The binder covered a mostly helical surface of an alkyl sulfatase dimerisation domain-containing protein from Mitsuaria sp. 7, a patch where tryptophan, tyrosine and phenylalanine rings lay among small and charged side chains.

The target sequence, which may be a single domain of that protein, was: MLGDDVAAAEQALLSINPDEANDTRGFSWNTYVLTTVALFRKDRAAFDAQCEAHQRATEADAENAMNLKVLAGLAECFGKPYREAYGRCRPND

The starting design, a minibinder of 66 residues, was: QLSSKSLEKEKKLIKATKSFIKAELRLLSDDEEVEKLIDSLAESAESLKEFQKQSFEVLDLYAKKQ

Backbone model:
């Protein structure tokens, strides 16, 4: 349905937690949100910037490595339908 | 009320997280049963951060099965 990814991006932005910047460890929700919003808006520059931020989060806490695999698939299939990019484009799957 | 405002903020973020995850699930699948799992996780999770991580793990697992 047209506009569903616009609505999803708006919902995603409401879930941003400003206090997450005070966390030195843990799963990085904000970078997940911001990569997803950039993906839905087809903004490759913003997507790449947030992937770099998530790389830093993984360096701080290996718990974040799972999302790096997701992001690799989304980057490979940037511009493809979300269902395809999320589940089918990961390297070595 | 500083603690009251902090509690309101956390409730708002849990609700927003749940709404976002359900919107993603609708883009990934037609399976309404997974949305019920997210509702259950929101109810049982001990923190916002735990709920966010668990929700991401459900999305990841579900997307790989499709």
């Amino acid at each position: 349905m047209l506009g569903d990814d616009v609505a999803a991006a708006e919902q995603a932005l409401l879930s941003i937690n400003p206090d997450e910047a005070n966390d030195t460890r843990g799963f990085s929700w904000n970078t997940y949100v911001l990569t997803t919003v950039a993906l839905f808006r087809k903004d490759r520059a913003a997507f790449d910037a947030q992937c770099e931020a998530h790389q830093r989060a993984t360096e701080a806490d290996a718990e974040n490595a799972m999302n790096l695999k997701v992001l690799a698939g989304l980057a490979e299939c940037f511009g493809k339908p979300y269902r395809e990019a999320y589940g089918r484009c990961r390297p070595n799957d | 009320q500083l603690s009251s405002k902090s509690l309101e903020k956390e409730k708002k973020l849990i609700k927003a997280t749940k709404s976002f995850i359900k919107a993603e699930l609708r883009l990934l699948s037609d399976d309404e049963e997974v949305e019920k799992l997210i509702d259950s996780l929101a109810e049982s999770a001990e923190s916002l951060k735990e709920f966010q991580k668990q929700s991401f793990e459900v999305l990841d697992l579900y997307a790989k099965k499709q």

All structures and effects described here were computed rather than measured, with each effect reflecting how favorable a predicted interface looked. The binder met the target mainly through its first and third helices, and each variant was made from the best design so far.

The first variant combined K9R and T17V on the binder's first helix, where Lys9 formed a salt bridge with target Asp19 and Thr17 rested against target Trp29. Predicted affinity was far lower. The binder adopted a different pose, with Arg9 against the target's Ser15, Asn17 and Trp29, and Val17 against its Tyr82. Either mutation, or both, could have unsettled the original arrangement.

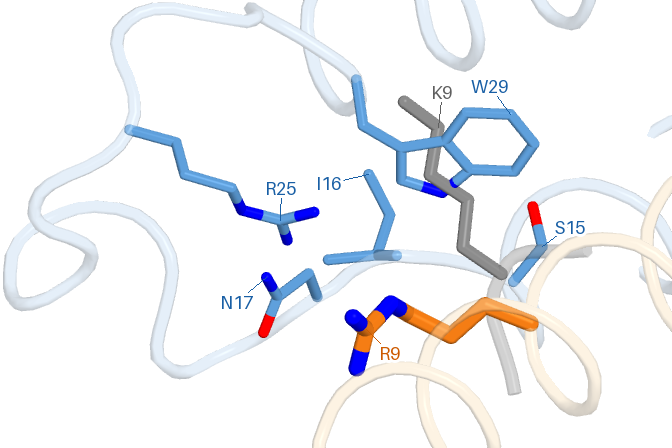
K9R near target Ser15, Asn17 and Trp29, with the old binder laid onto the new pose, the old side chain gray, the new one orange and target residues blue. Here and below, any dashes link polar atoms that lie close in one sampled model; the description keeps to bonds found in a majority of the models.

F20K replaced binder Phe20, whose ring reached from the first helix to target Gln11, Ala12, Trp29, Tyr32 and Thr36. The mutation was predicted to weaken binding. Lys20 touched Ala12, Trp29 and Val33 and hydrogen-bonded to Thr36, but a thin, charged chain was probably a poor substitute for a ring in this largely nonpolar site.

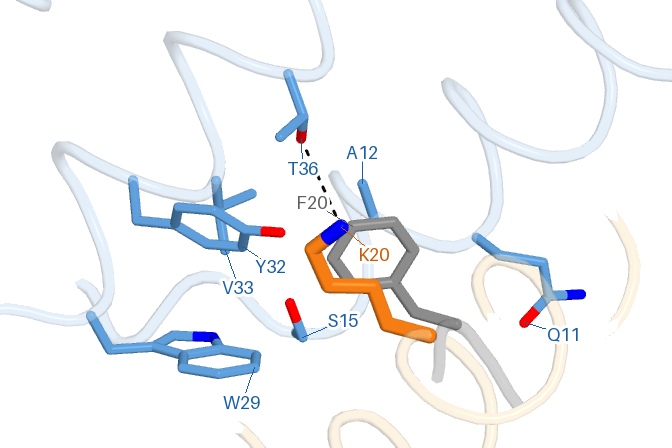
F20K among target Ala12, Trp29, Tyr32, Val33 and Thr36.

L28E changed the end of the first helix, where binder Leu28 lay against target Tyr82, Arg83 and Tyr86 and made a backbone hydrogen bond to Arg83. Predicted affinity fell. Glu28 kept that bond and the tyrosine contacts, but neither packed against Arg83 nor formed a salt bridge with it. A carboxylate beside aromatic rings may have given up water for little return.

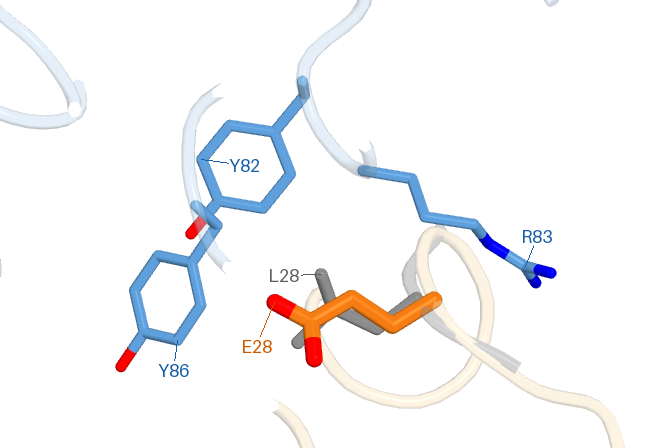
L28E beside target Tyr82, Arg83 and Tyr86.

F20V put a small, branched side chain in place of the binder ring that spanned target Gln11, Ala12, Trp29, Tyr32 and Thr36. Binding was predicted to be much weaker. Val20 reached only Ala12, Ser15 and Trp29, with a backbone hydrogen bond to Ser15. Other contacts shifted too, and binder Glu24 lost its hydrogen bond to target Tyr82. Being nonpolar was apparently not enough without the size to fill the site.

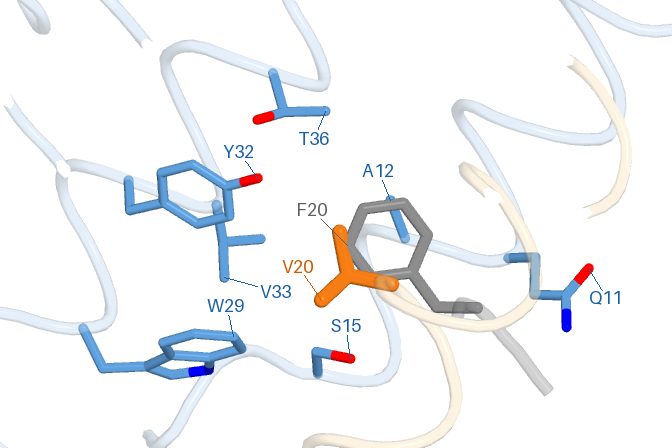
F20V with target Ala12, Ser15, Trp29, Tyr32 and Thr36.

E24R and K53L came together. Binder Glu24 hydrogen-bonded to target Tyr32 and Tyr82, while Lys53, on the third helix, touched target Phe27 and formed a salt bridge with Glu63. Predicted affinity was essentially unchanged, and the starting design stayed. Arg24 bonded to the same tyrosines and to Tyr86, and Leu53 kept its neighbors without the salt bridge. Hydrogen bonding may matter more than charge at position 24, although opposing effects could have cancelled.

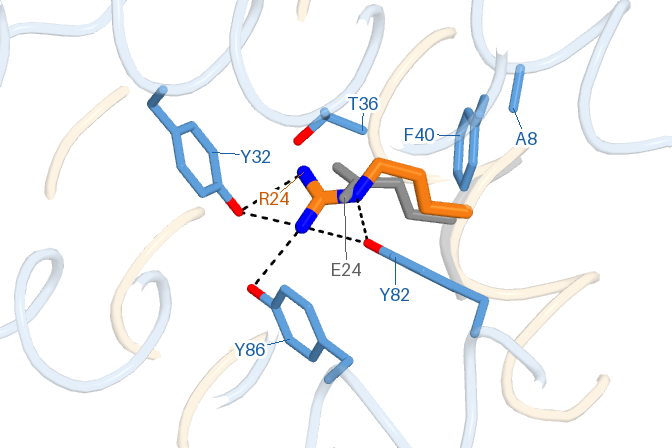
E24R among target Tyr32, Tyr82 and Tyr86.

The next variant paired E8A with L28I. Binder Glu8 had no lasting contact with the target, whereas Leu28 met its Tyr82, Arg83 and Tyr86. The pair made no appreciable difference to predicted binding and was not kept. Ala8 likewise stayed clear of the target, and Ile28 retained Tyr82 and the backbone bond to Arg83, suggesting that the site tolerated a differently branched hydrocarbon.

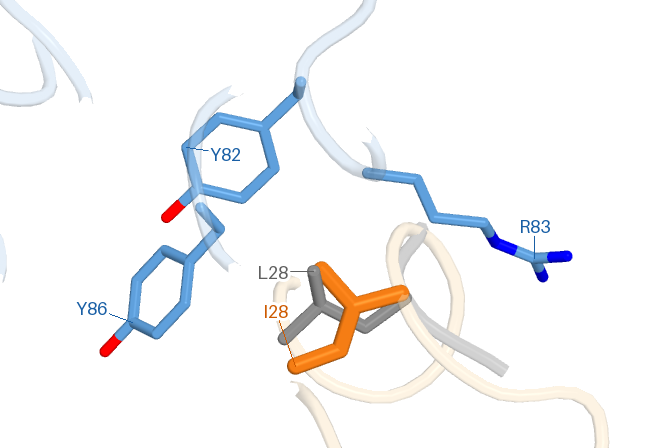
L28I next to target Tyr82, Arg83 and Tyr86.

F20N and D60G altered both contacting helices, removing the binder's ring beside target Trp29 and Tyr32 and the aspartate that paired with target Arg90. Predicted affinity dropped sharply. Asn20 touched only Ala12, and Gly60 merely grazed Tyr86 and Arg90. Lost packing, a lost salt bridge and glycine's tendency to loosen helices could all have contributed.

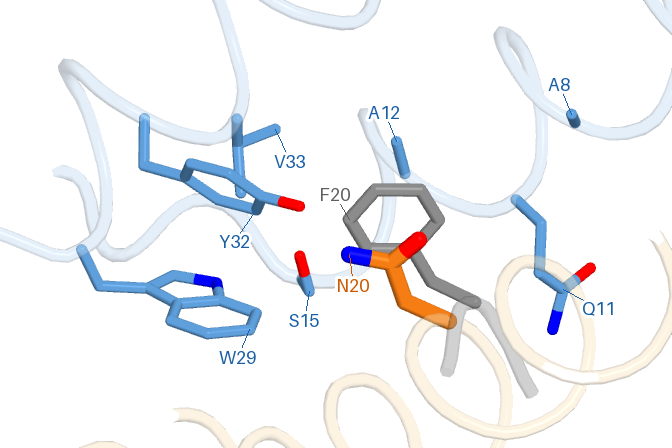
F20N near target Gln11, Ala12, Trp29 and Tyr32.

E57D shortened a third-helix glutamate that leaned on target Met66. Modelled binding stayed about level, so the mutation was left behind. Asp57 hardly reached Met66, and binder Lys49 exchanged its polar links to target Glu20 and Phe27 for packing against Phe27. The contact between position 57 and Met66 probably contributed little.

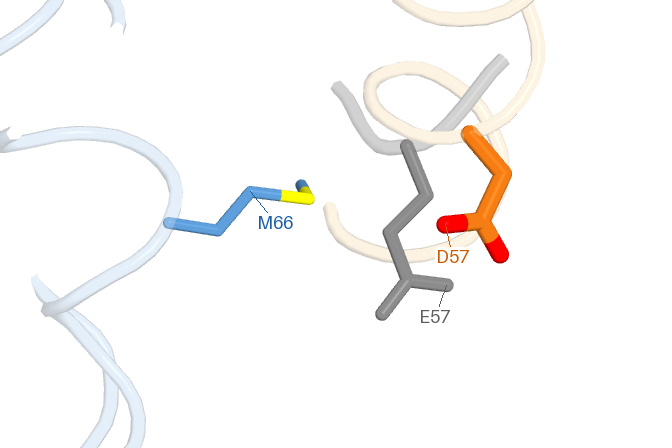
E57D beside target Met66.

F20H offered a different ring where binder Phe20 met target Gln11, Ala12, Trp29, Tyr32 and Thr36. This lowered predicted affinity. His20 held on to Gln11, Ala12 and Trp29 but not Tyr32 or Thr36. Though aromatic, histidine is smaller and more polar than phenylalanine, which likely made it a poorer fit.

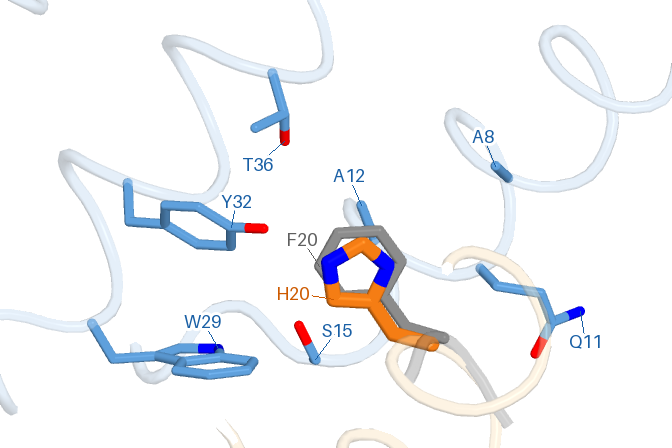
F20H among target Gln11, Ala12, Trp29, Tyr32 and Thr36.

T17S and L28I changed the binder threonine on target Trp29 and the leucine on target Tyr82, Arg83 and Tyr86. Together they were predicted to strengthen binding, and both were carried forward in the new best design so far. Ser17 still touched Trp29, and Ile28 met Tyr82 and Tyr86 while keeping the backbone bond to Arg83. These contacts did not explain the gain. The neutral result for L28I with E8A hinted at a role for Ser17, but no variant isolated it.

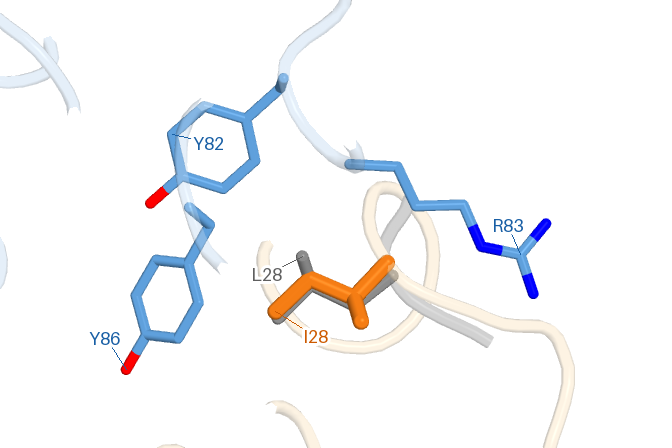
L28I with target Tyr82, Arg83 and Tyr86.

F20M and E24H were made on this new background, in which binder Phe20 touched target Gln11, Ala12, Trp29 and Val33, and Glu24 hydrogen-bonded to target Tyr82. The variant was predicted to weaken binding greatly. Met20 lay against Ala12, Trp29, Tyr32 and Val33, and His24 bonded to Thr36 and Tyr82. Both stayed engaged, so the contacts gave no clear cause, though the loss fitted the earlier results of replacing Phe20.

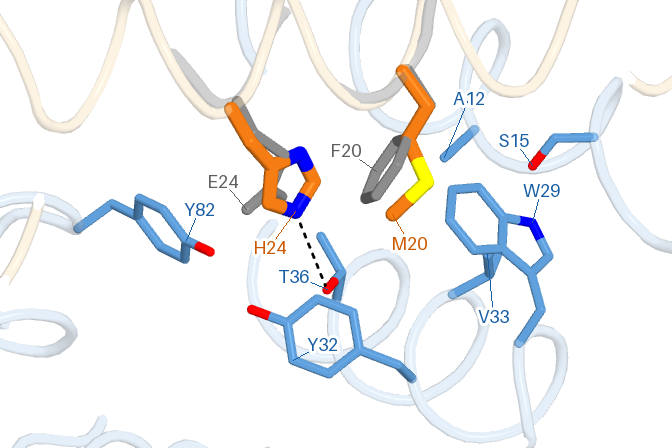
F20M and E24H near target Ala12, Trp29, Tyr32, Thr36 and Tyr82.

K9N exchanged the binder lysine that paired with target Asp19 for a shorter, neutral amide. Predicted affinity was lower. Asn9 made only glancing contact with Asp19, suggesting that lysine's reach and positive charge had been useful there.

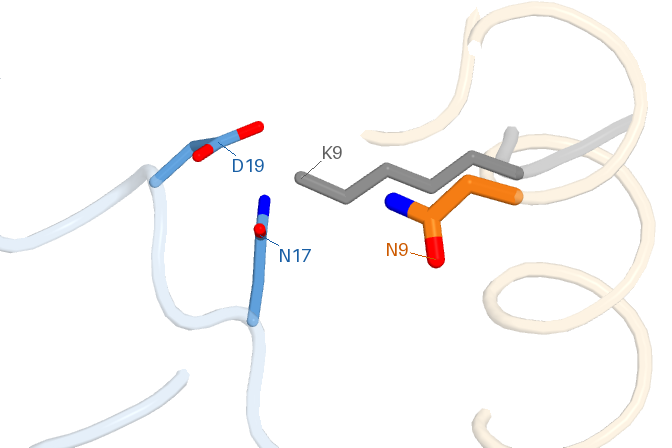
K9N beside target Asn17 and Asp19.

E24Y and L48W introduced aromatic side chains at binder Glu24, which bonded to target Tyr82, and at third-helix Leu48, which just brushed target Asn17. A large fall in predicted affinity followed. Tyr24 hydrogen-bonded to Tyr32 and Tyr82 and pressed against Thr36, Phe40, Tyr82 and Tyr86, while Trp48 met Asn17 and Trp29. However, binder Lys53 lost its salt bridge to target Glu63, and binder Glu57 left target Met66. The added bulk at either position may have disturbed how the third helix sat.

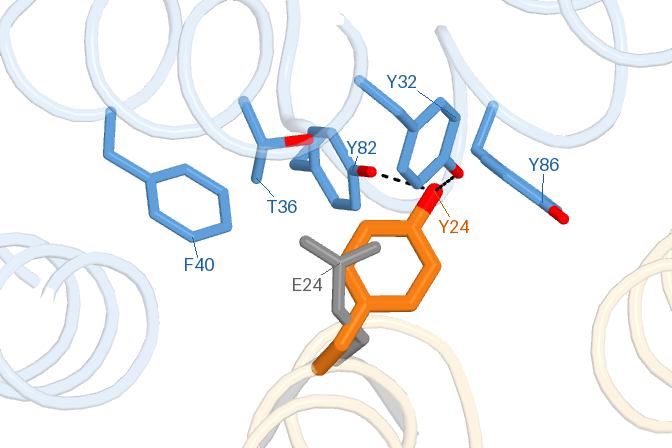
E24Y among target Tyr32, Thr36, Phe40, Tyr82 and Tyr86.

L48I changed only the branching of the binder leucine that skimmed target Asn17. Binding was predicted to weaken. Ile48 made no persistent target contact, but so small a change hardly explained the result. One possibility was that isoleucine, which branches close to the backbone, suited this stretch of helix less well.

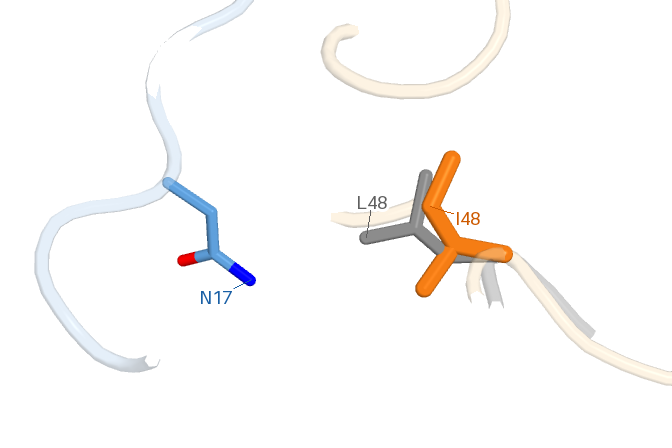
L48I near target Asn17.

F56M replaced a third-helix ring that sat against target Phe27, Trp29, Tyr32 and Asn67. Predicted affinity was higher, and the mutation joined T17S and L28I in the best design so far. Met56 touched the same residues, while binder Leu13, Ala16 and Phe20 regained contact with target Ser15, Leu14 and Tyr32, respectively. Flexible methionine may have adapted to the target's rings and let the first helix settle more closely.

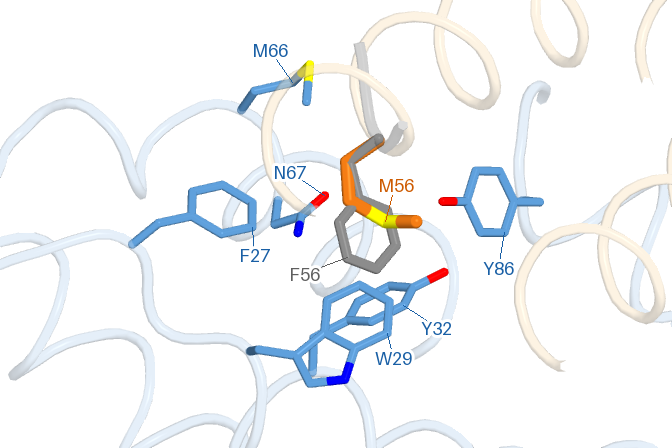
F56M among target Phe27, Trp29, Tyr32 and Asn67.

I28A trimmed binder Ile28, which by then rested on target Tyr82, Arg83 and Tyr86 and made the backbone hydrogen bond to Arg83. The variant had lower predicted affinity. Ala28 still touched the tyrosines but lost both the packing and the bond with Arg83, so a methyl group seemed too small to seat this end of the helix.

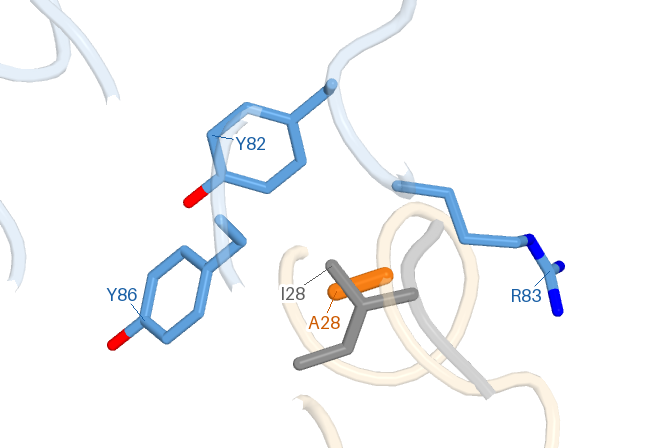
I28A beside target Tyr82, Arg83 and Tyr86.

The best design overall carried T17S, L28I and F56M. Its interface was modelled with confidence, and its predicted affinity was far higher than that of the starting design.

Its sequence was: QLSSKSLEKEKKLIKASKSFIKAELRLISDDEEVEKLIDSLAESAESLKEFQKQSMEVLDLYAKKQ

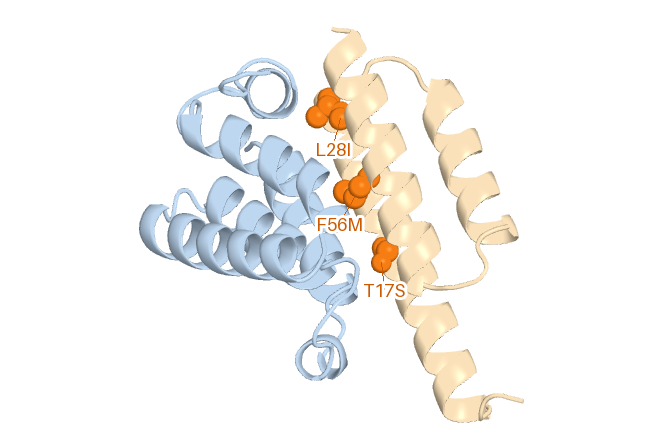
The whole final complex, with the target pale blue, the binder pale orange and the side chains that differ from the start as orange spheres.

Against this target, the predictions favored well-fitted nonpolar side chains on the aromatic surface. The clearest preference was for phenylalanine at binder position 20, between target Ala12, Trp29, Tyr32 and Thr36, since every variant that replaced it had lower predicted affinity. Methionine was preferred to phenylalanine at position 56, against target Phe27, Trp29 and Tyr32. Position 28 suited isoleucine or leucine beside target Tyr82, Arg83 and Tyr86, and serine at position 17 was favored in combination with Ile28.

Around that core, the predictions supported keeping binder Lys9 opposite target Asp19 and leucine at position 48. A long hydrogen-bonding side chain suited position 24, either glutamate or, alongside K53L, arginine. Binder positions 8, 53 and 57 appeared more forgiving. The predictions argued against smaller or more polar residues at position 20, glutamate or alanine at position 28, the pairing of Arg9 with Val17, and large aromatics at positions 24 and 48 together, even though those rings added contacts.